The target is an archaeal arginine decarboxylase, or possibly one domain of it.

Target sequence: MRELVYKAQKAFIGATSTEGSSYIDCFDKCLVKLGLGNVSIFKITSILPPNIRIVTSPDEINVSSGVNIPAVYTFHLSDAPGETIASAVTVGKTKNGPTLVTESSGKTETGVVKQSNADLERMAHSRDLAIHERLVKSTECTVKEKACTLAIVAEIG

Starting minibinder: QERRESLKKLLEIFQEFAEEFGGSEFAPILEQIEQILKRMLSEDSEKSRELKEELLEQLERGRAAFPGNPRAQNFLSLMITLLEQV

A model of the two together, with the target as the first chain:
């Protein structure tokens, strides 16, 4: 049976943080640093195709400017000097099912990684799936004036 | 008041967006979005929920209005994502 929608075969995973002059500036700089500054992203839910290849370098994002990229992502924005902010995304490949993705944002890298992993385990358990490969990307920063943390899994082809 | 702080962030982001992308043909939809945001800041939580759904619709319509502009689309997506957390 033919599927009516495109299935991605490759996804990029990354996380970064920036300072900027405004919230828009911080967020845009995060996208630029991750190689996604010239594409349109739109948020999807936590499920990716089975056996998707995960890449970690922006150099492997080889998409035309202006294309629409489905992504699972989270971010945290703050202008409170001295505050720590963090974001994480976790990918879990399963043996007989889809690739699962979870995300968390908050105050500490340790906390958001723990939360993202716990959510991934719950998703796998609910679906009777075994996770056999796991990859986490996370970032934390201390706010100076205005800052953004961003963590993303983007379907790039 | 975390909701209120999130709405103030959202208004700040929107006003910067409107300065950058507010041409004459987009002015009506941008004005409508701004008015909804201001009402959400002044209304009680129940009316604010109804306004949130209306605002999500208008932000999605805004994304459709900028089909060849990924920068505008990403900022509208940022605003949609923040609003979903409110």
């Amino acid at each position: 049976m033919r599927e009516l929608v495109y299935k991605a075969q490759k996804a990029f995973i990354g996380a970064t943080s920036t300072e900027g002059s405004s919230y828009i500036d911080c967020f845009d700089k995060c996208l630029v640093k991750l190689g996604l500054g010239n594409v349109s992203i739109f948020k999807i839910t936590s499920i990716l195709p089975p056996n998707i290849r995960i890449v970690t370098s922006p150099d492997e994002i080889n998409v035309s400017s202006g294309v629409n990229i489905p992504a699972v992502y989270t971010f945290h924005l703050s202008d409170a000097p001295g505050e720590t902010i963090a974001s994480a995304v976790t990918v879990g490949k399963t043996k007989n099912g889809p690739t699962l993705v979870t995300e968390s944002s908050g105050k500490t890298e340790t906390g958001v990684v723990k939360q993202s992993n716990a959510d991934l385990e719950r998703m796998a358990h609910s679906r009777d799936l075994a996770i056999h490969e796991r990859l986490v990307k996370s970032t934390e920063c201390t706010v100076k004036e205005k800052a953004c943390t961003l963590a993303i899994v983007a379907e790039i082809g | 008041q975390e909701r209120r702080e999130s709405l103030k962030k959202l208004l700040e982001i929107f006003q910067e967006f409107a300065e950058e992308f507010g041409g004459s043909e987009f002015a009506p939809i941008l004005e409508q979005i701004e008015q909804i945001l201001k009402r959400m800041l002044s209304e009680d939580s129940e009316k604010s929920r109804e306004l949130k759904e209306e605002l999500l619709e208008q932000l999605e319509r805004g994304r459709a209005a900028f089909p060849g502009n990924p920068r505008a689309q990403n900022f509208l997506s940022l605003m949609i994502t923040l609003l979903e957390q409110v």

All structures and binding outcomes here are computational predictions, not measurements.

## Position 74

The first variant puts leucine in place of the binder's Asn74, and the calculation has no real preference. The asparagine packs against target Leu31 and hydrogen-bonds to the backbone of Val39 and Ile41. Leucine cannot make those bonds and turns to target Ile24, Phe27 and Asp28, so new packing seems to offset the loss. The starting design remains the baseline.

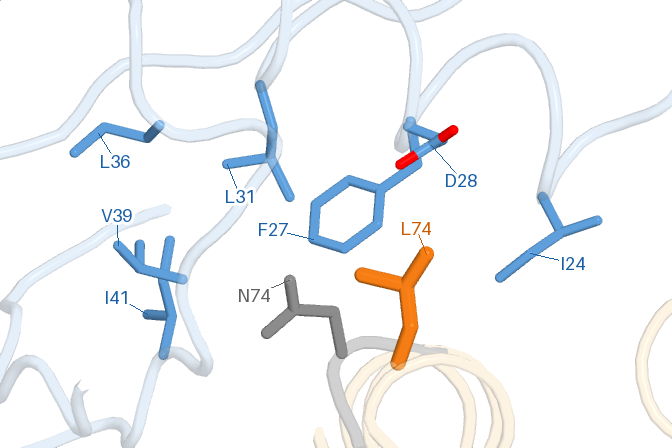
Leucine in place of Asn74 near target Phe27, Val39 and Ile41, with the old side chain gray, the new one orange and target residues blue. In every panel, a dashed line is a polar contact in that particular model; only those that persist from model to model count as bonds in the text.

## Positions 12 and 74

Aspartate in place of Glu12, with glutamate in place of Asn74, is disfavored. Asp12 preserves both the packing on target Tyr23 and the salt bridge to Lys146. Glu74 is the likelier culprit, since it loses the backbone bonds and brings a negative charge close to target Asp28.

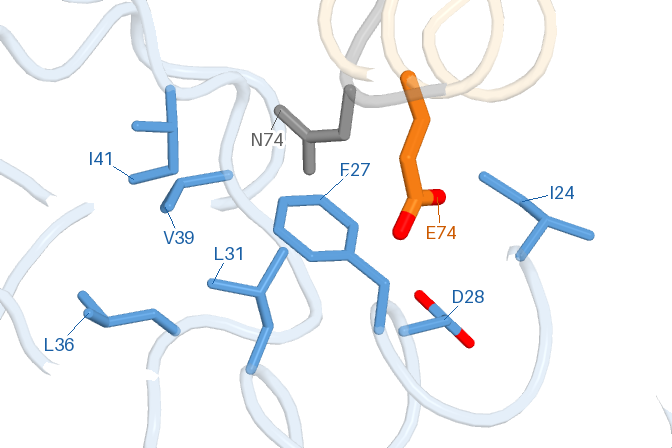
Glutamate in place of Asn74, with target Ile24, Phe27 and Asp28.

## Positions 13, 16 and 71

Here glycine goes in place of Ile13, isoleucine in place of Glu16 and glycine in place of Arg71. The calculation strongly disfavors the set and finds no reliable binding mode. Ile13 ordinarily packs on target Tyr23 and Ile24, Glu16 hydrogen-bonds to Ser22, and Arg71 pairs with Asp28. The new side chains cannot reproduce this, and glycines may also loosen the helices.

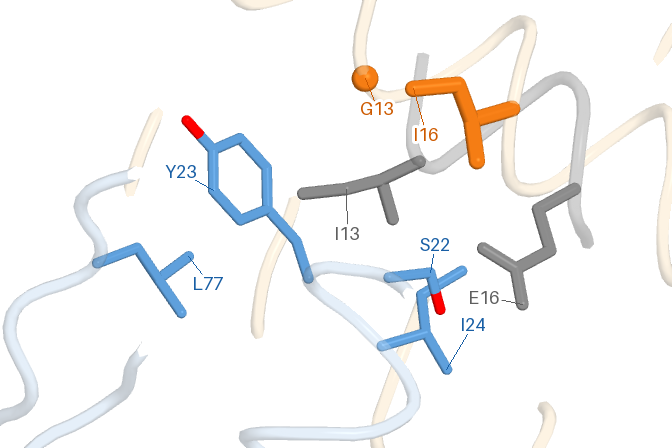
Glycine in place of Ile13 and isoleucine in place of Glu16, beside target Ser22, Tyr23 and Ile24.

## Position 78

Aspartate in place of Leu78 is strongly disfavored on its own, leaving no dependable model of the complex. The leucine, on the binder's fourth helix, lies against target Phe27 and Phe75. Burying a carboxylate against those rings would probably cost its hydration and offer little in return.

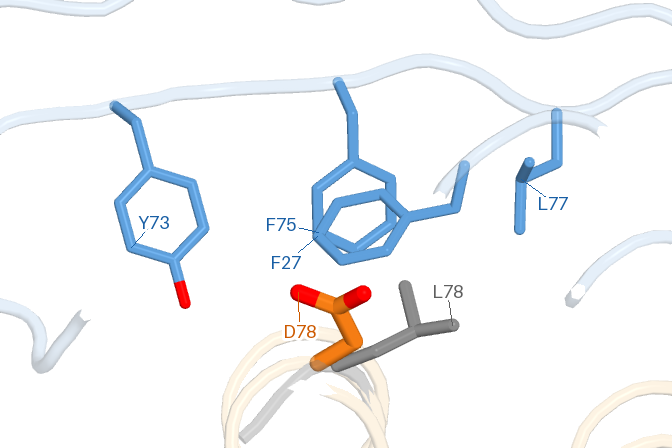
Aspartate in place of Leu78, laid onto the earlier pose near target Phe27 and Phe75.

## Position 81

With valine in place of Thr81, the variant is favored and becomes the baseline. Threonine hydrogen-bonds to target Tyr73 and packs on target Phe75. Valine has nearly the same shape and keeps only the packing, suggesting that this spot suits a methyl better than a hydroxyl. The first helix also adjusts: binder Glu16 reaches the backbone of target Tyr23 and takes over from Glu12 in pairing with target Lys146.

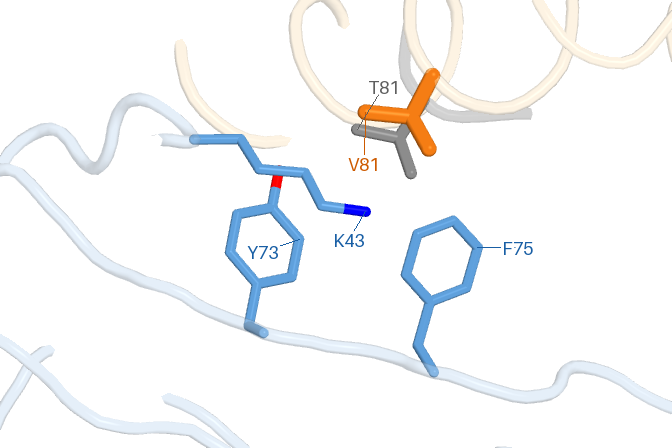
Valine in place of Thr81, among target Lys43, Tyr73 and Phe75.

## Position 78 again

Methionine in place of Leu78 is neither favored nor disfavored. Both pack on target Phe27, Phe75 and Leu77, so a flexible hydrophobic chain appears to serve as well as a branched one. The baseline keeps leucine.

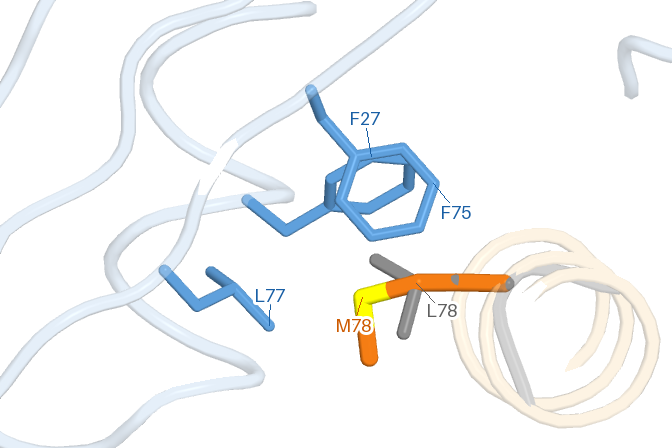
Methionine in place of Leu78, against target Phe27, Phe75 and Leu77.

## Positions 16, 71 and 74

The next variant has tyrosine in place of Glu16, histidine in place of Arg71 and alanine in place of Asn74. It is heavily disfavored, and its placement on the target is uncertain. The old side chains supply salt bridges to target Lys146 and Asp28 and the backbone bonds to Val39 and Ile41. Losing them together plausibly explains the result.

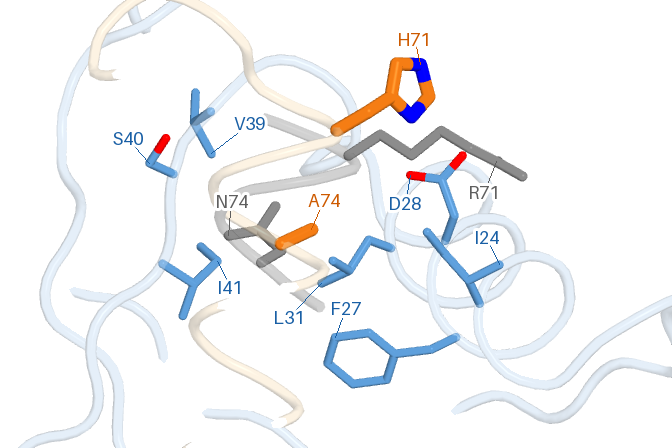
Alanine in place of Asn74 and histidine in place of Arg71, laid onto the earlier pose by target Asp28, Val39 and Ile41.

## Positions 16 and 81

The calculation disfavors methionine in place of Glu16 combined with alanine in place of Val81. Met16 packs on target Ser22 and Ile24 but lacks glutamate's polar links to Tyr23 and Lys146. Ala81 still touches target Phe75, with less bulk to offer. Either substitution could be responsible.

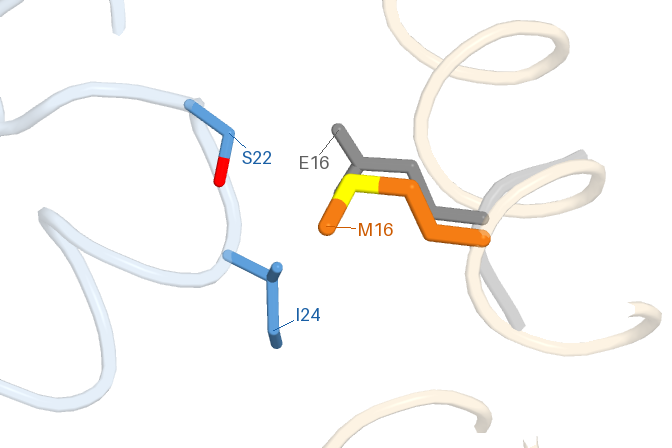
Methionine in place of Glu16 near target Ser22 and Ile24, with the old binder laid onto the new pose.

## Positions 16, 20 and 75

Valine in place of Glu16, aspartate in place of Glu20 and leucine in place of the binder's Phe75 are together disfavored. Val16 trades polar contacts for packing on target Ile24, while Asp20 loses what was only a glancing contact with that residue. Leu75 keeps target Ile24 but no longer reaches Tyr23. The smaller side chains may cover this target helix less well.

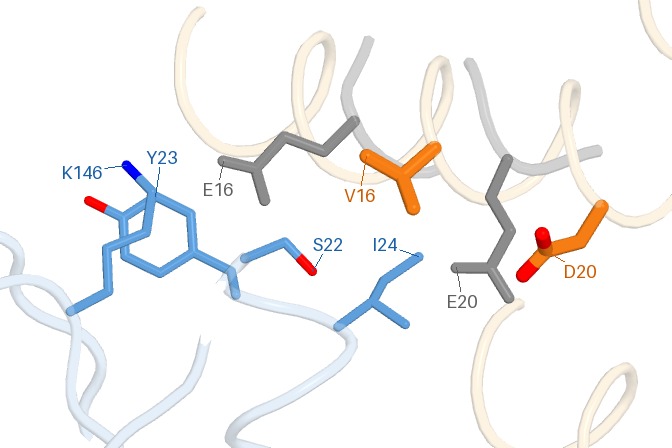
Valine in place of Glu16 and aspartate in place of Glu20, near target Tyr23, Ile24 and Lys146.

## Positions 60, 73 and 78

This variant carries arginine in place of Glu60, aspartate in place of Gln73 and glycine in place of Leu78. It is strongly disfavored, with no convincing complex. Glu60 has no lasting target contact, whereas Gln73 hydrogen-bonds to target Ser40. My main suspect is glycine, which would leave a hollow against target Phe27, Phe75 and Leu77.

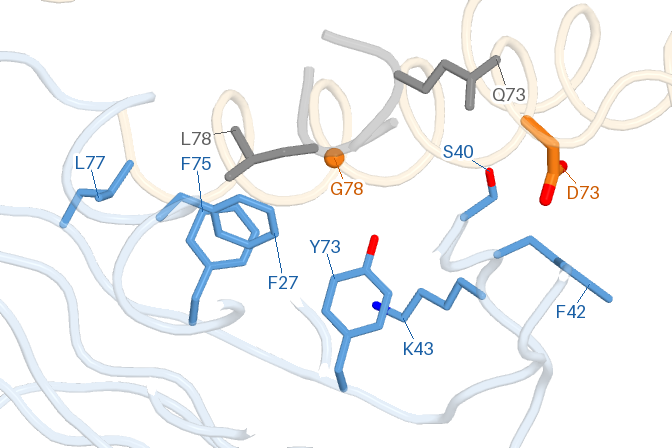
Glycine in place of Leu78 and aspartate in place of Gln73, with target Phe27, Ser40 and Phe75.

## Positions 9, 57 and 78

Isoleucine in place of Lys9, valine in place of Glu57 and methionine in place of Leu78 are favored as a group, and all enter the baseline. Ile9 packs on target Tyr23 as lysine did, but without a charge. Position 57 stays clear of the target, and Met78 keeps leucine's partners. Binder Glu12 also recovers its salt bridge to target Lys146. Methionine alone made no difference, so the other substitutions probably contribute, though neither is isolated.

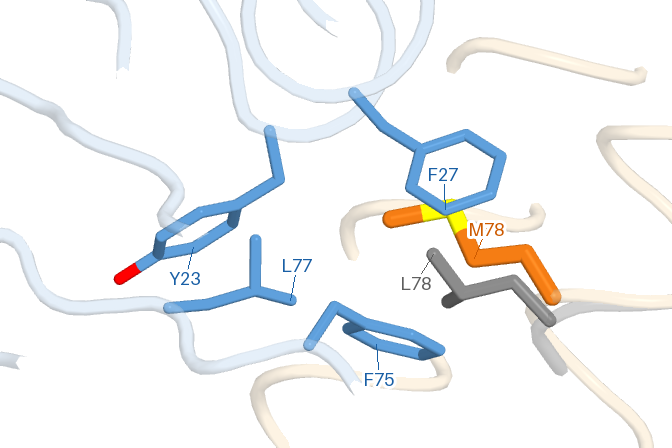
Methionine in place of Leu78, with target Tyr23, Phe27, Phe75 and Leu77.

## Positions 16 and 71

Putting arginine in place of Glu16 and glutamate in place of Arg71 is sharply disfavored, and no trustworthy arrangement emerges. In the baseline, Glu16 hydrogen-bonds to target Ser22 and Arg71 pairs with Asp28. The reversed charges would presumably set Glu71 against target Asp28 and bring Arg16 toward target Lys146.

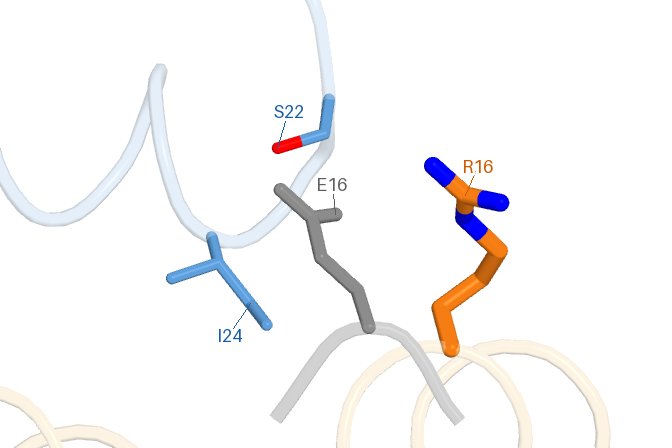
Arginine in place of Glu16, beside target Ser22 and Ile24.

## Positions 12, 70 and 82

Methionine in place of Glu12, isoleucine in place of Pro70 and isoleucine in place of Leu82 give a variant the calculation disfavors. Met12 retains target Tyr23 but cannot pair with Lys146. Ile70 stays on target Asn38 and Val39 while exchanging Ser40 for Gly66, and Ile82 keeps target Phe75 but loses Leu77. The cost cannot be pinned on any one of them.

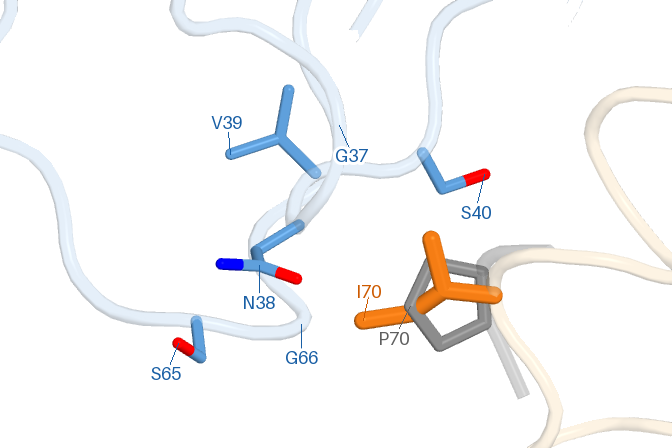
Isoleucine in place of Pro70, near target Asn38, Val39, Ser40 and Gly66.

## Positions 5 and 37

The calculation favors arginine in place of Glu5 together with isoleucine in place of Leu37, and both are carried forward. Neither original residue holds a steady contact with the target, nor does Ile37. Arg5, however, hydrogen-bonds to target Ser78 and forms a salt bridge with Glu83. That extension of the interface likely explains the gain, despite the nearby positive charge of target Lys107.

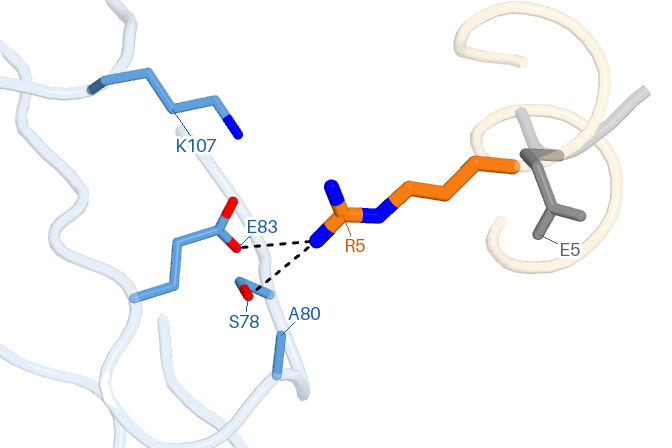
Arginine in place of Glu5, with target Ser78, Glu83 and Lys107.

## Position 77

Asparagine in place of Ser77 leaves the prediction essentially unchanged. Serine only grazes target Ile41 and Tyr73, whereas asparagine hydrogen-bonds to the Ile41 backbone. Binder Gln73 meanwhile loses its bond to target Ser40, which may cancel the benefit. Serine stays.

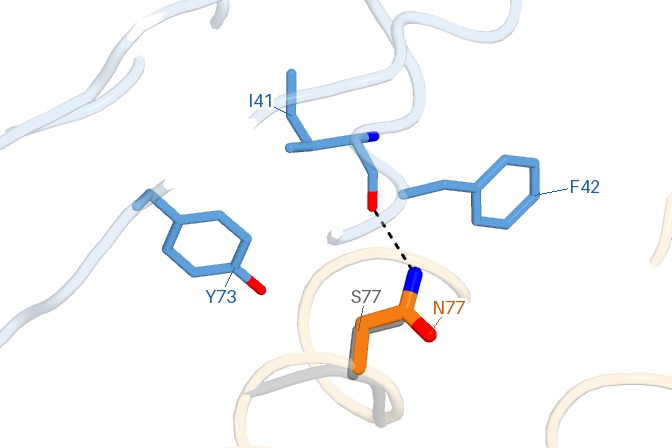
Asparagine in place of Ser77, by target Ile41, Phe42 and Tyr73.

## Position 74 again

On the current baseline, leucine in place of Asn74 is neither favored nor disfavored. As before, bonds to the backbone of target Val39 and Ile41 give way to packing on Ile24, Phe27 and Asp28. The trade again looks even, and asparagine is retained.

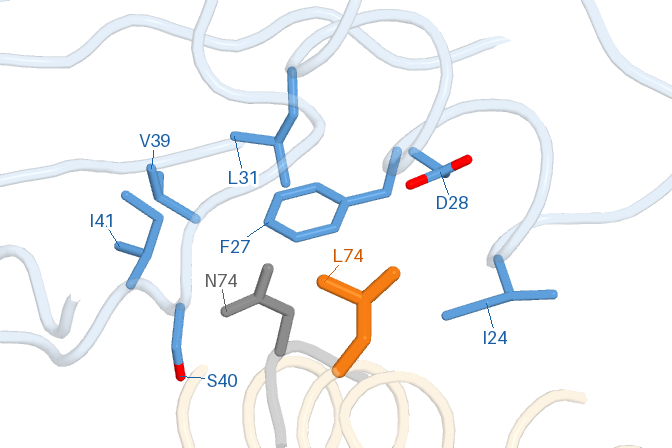
Leucine in place of Asn74, among target Ile24, Phe27, Val39 and Ile41.

## Positions 74 and 78

Arginine in place of Asn74, with glutamine in place of Met78, is strongly disfavored. Arg74 gains a salt bridge to target Asp28 and keeps the backbone bond to Val39, though not to Ile41. Gln78 hydrogen-bonds to the backbone of target Tyr23 and loses Leu77. The new contacts look reasonable, so they explain little, but burying polar groups beside target Phe27 and Phe75 may be costly.

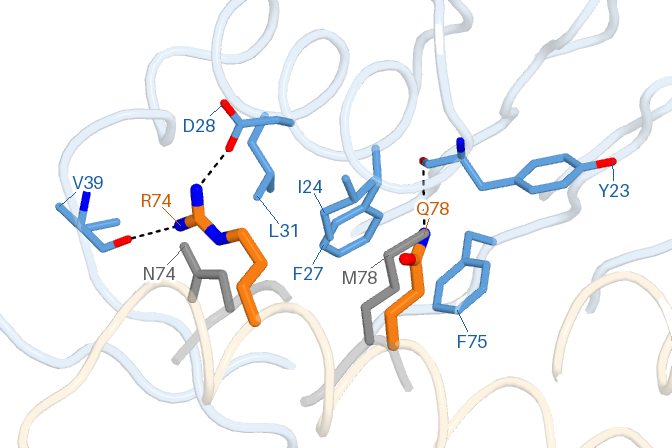
Arginine in place of Asn74 and glutamine in place of Met78, near target Tyr23, Phe27, Asp28 and Phe75.

## What the target wants

The best design overall carries Arg5, Ile9, Ile37, Val57, Met78 and Val81. The calculation favors it strongly over the start and models its interface confidently.

Final sequence: QERRRSLKILLEIFQEFAEEFGGSEFAPILEQIEQIIKRMLSEDSEKSRELKEELLVQLERGRAAFPGNPRAQNFLSMMIVLLEQV

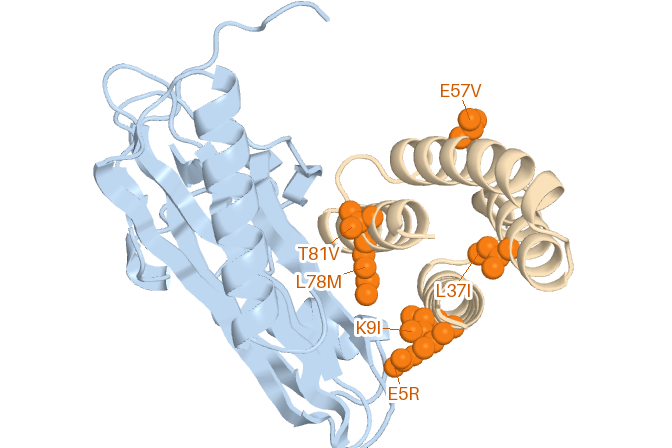
The final complex, with the target pale blue, the binder pale orange and side chains that differ from the start as orange spheres.

The predictions favor a hydrophobic center built from the binder's first and fourth helices. Position 78 wants leucine or methionine against target Phe27, Phe75 and Leu77, and position 81 prefers valine to threonine. Binder Ile9, Ile13 and Phe75 cover target Tyr23 and Ile24, while Leu82 rests on target Phe75. Position 74 accepts either asparagine for backbone bonding or leucine for packing.

Around that center, the predictions favor complementary polar groups: Arg71 facing target Asp28, Arg5 reaching target Glu83, an acid at position 12 near target Lys146, and Glu16 beside target Ser22. These preferences are less certain, because none of those positions was changed alone.

Above all, avoid an acid at position 78. Variants with glycine or glutamine there, a charged residue at 74, or any replacement of Glu16 or Arg71 are also disfavored, though always in combination with other substitutions.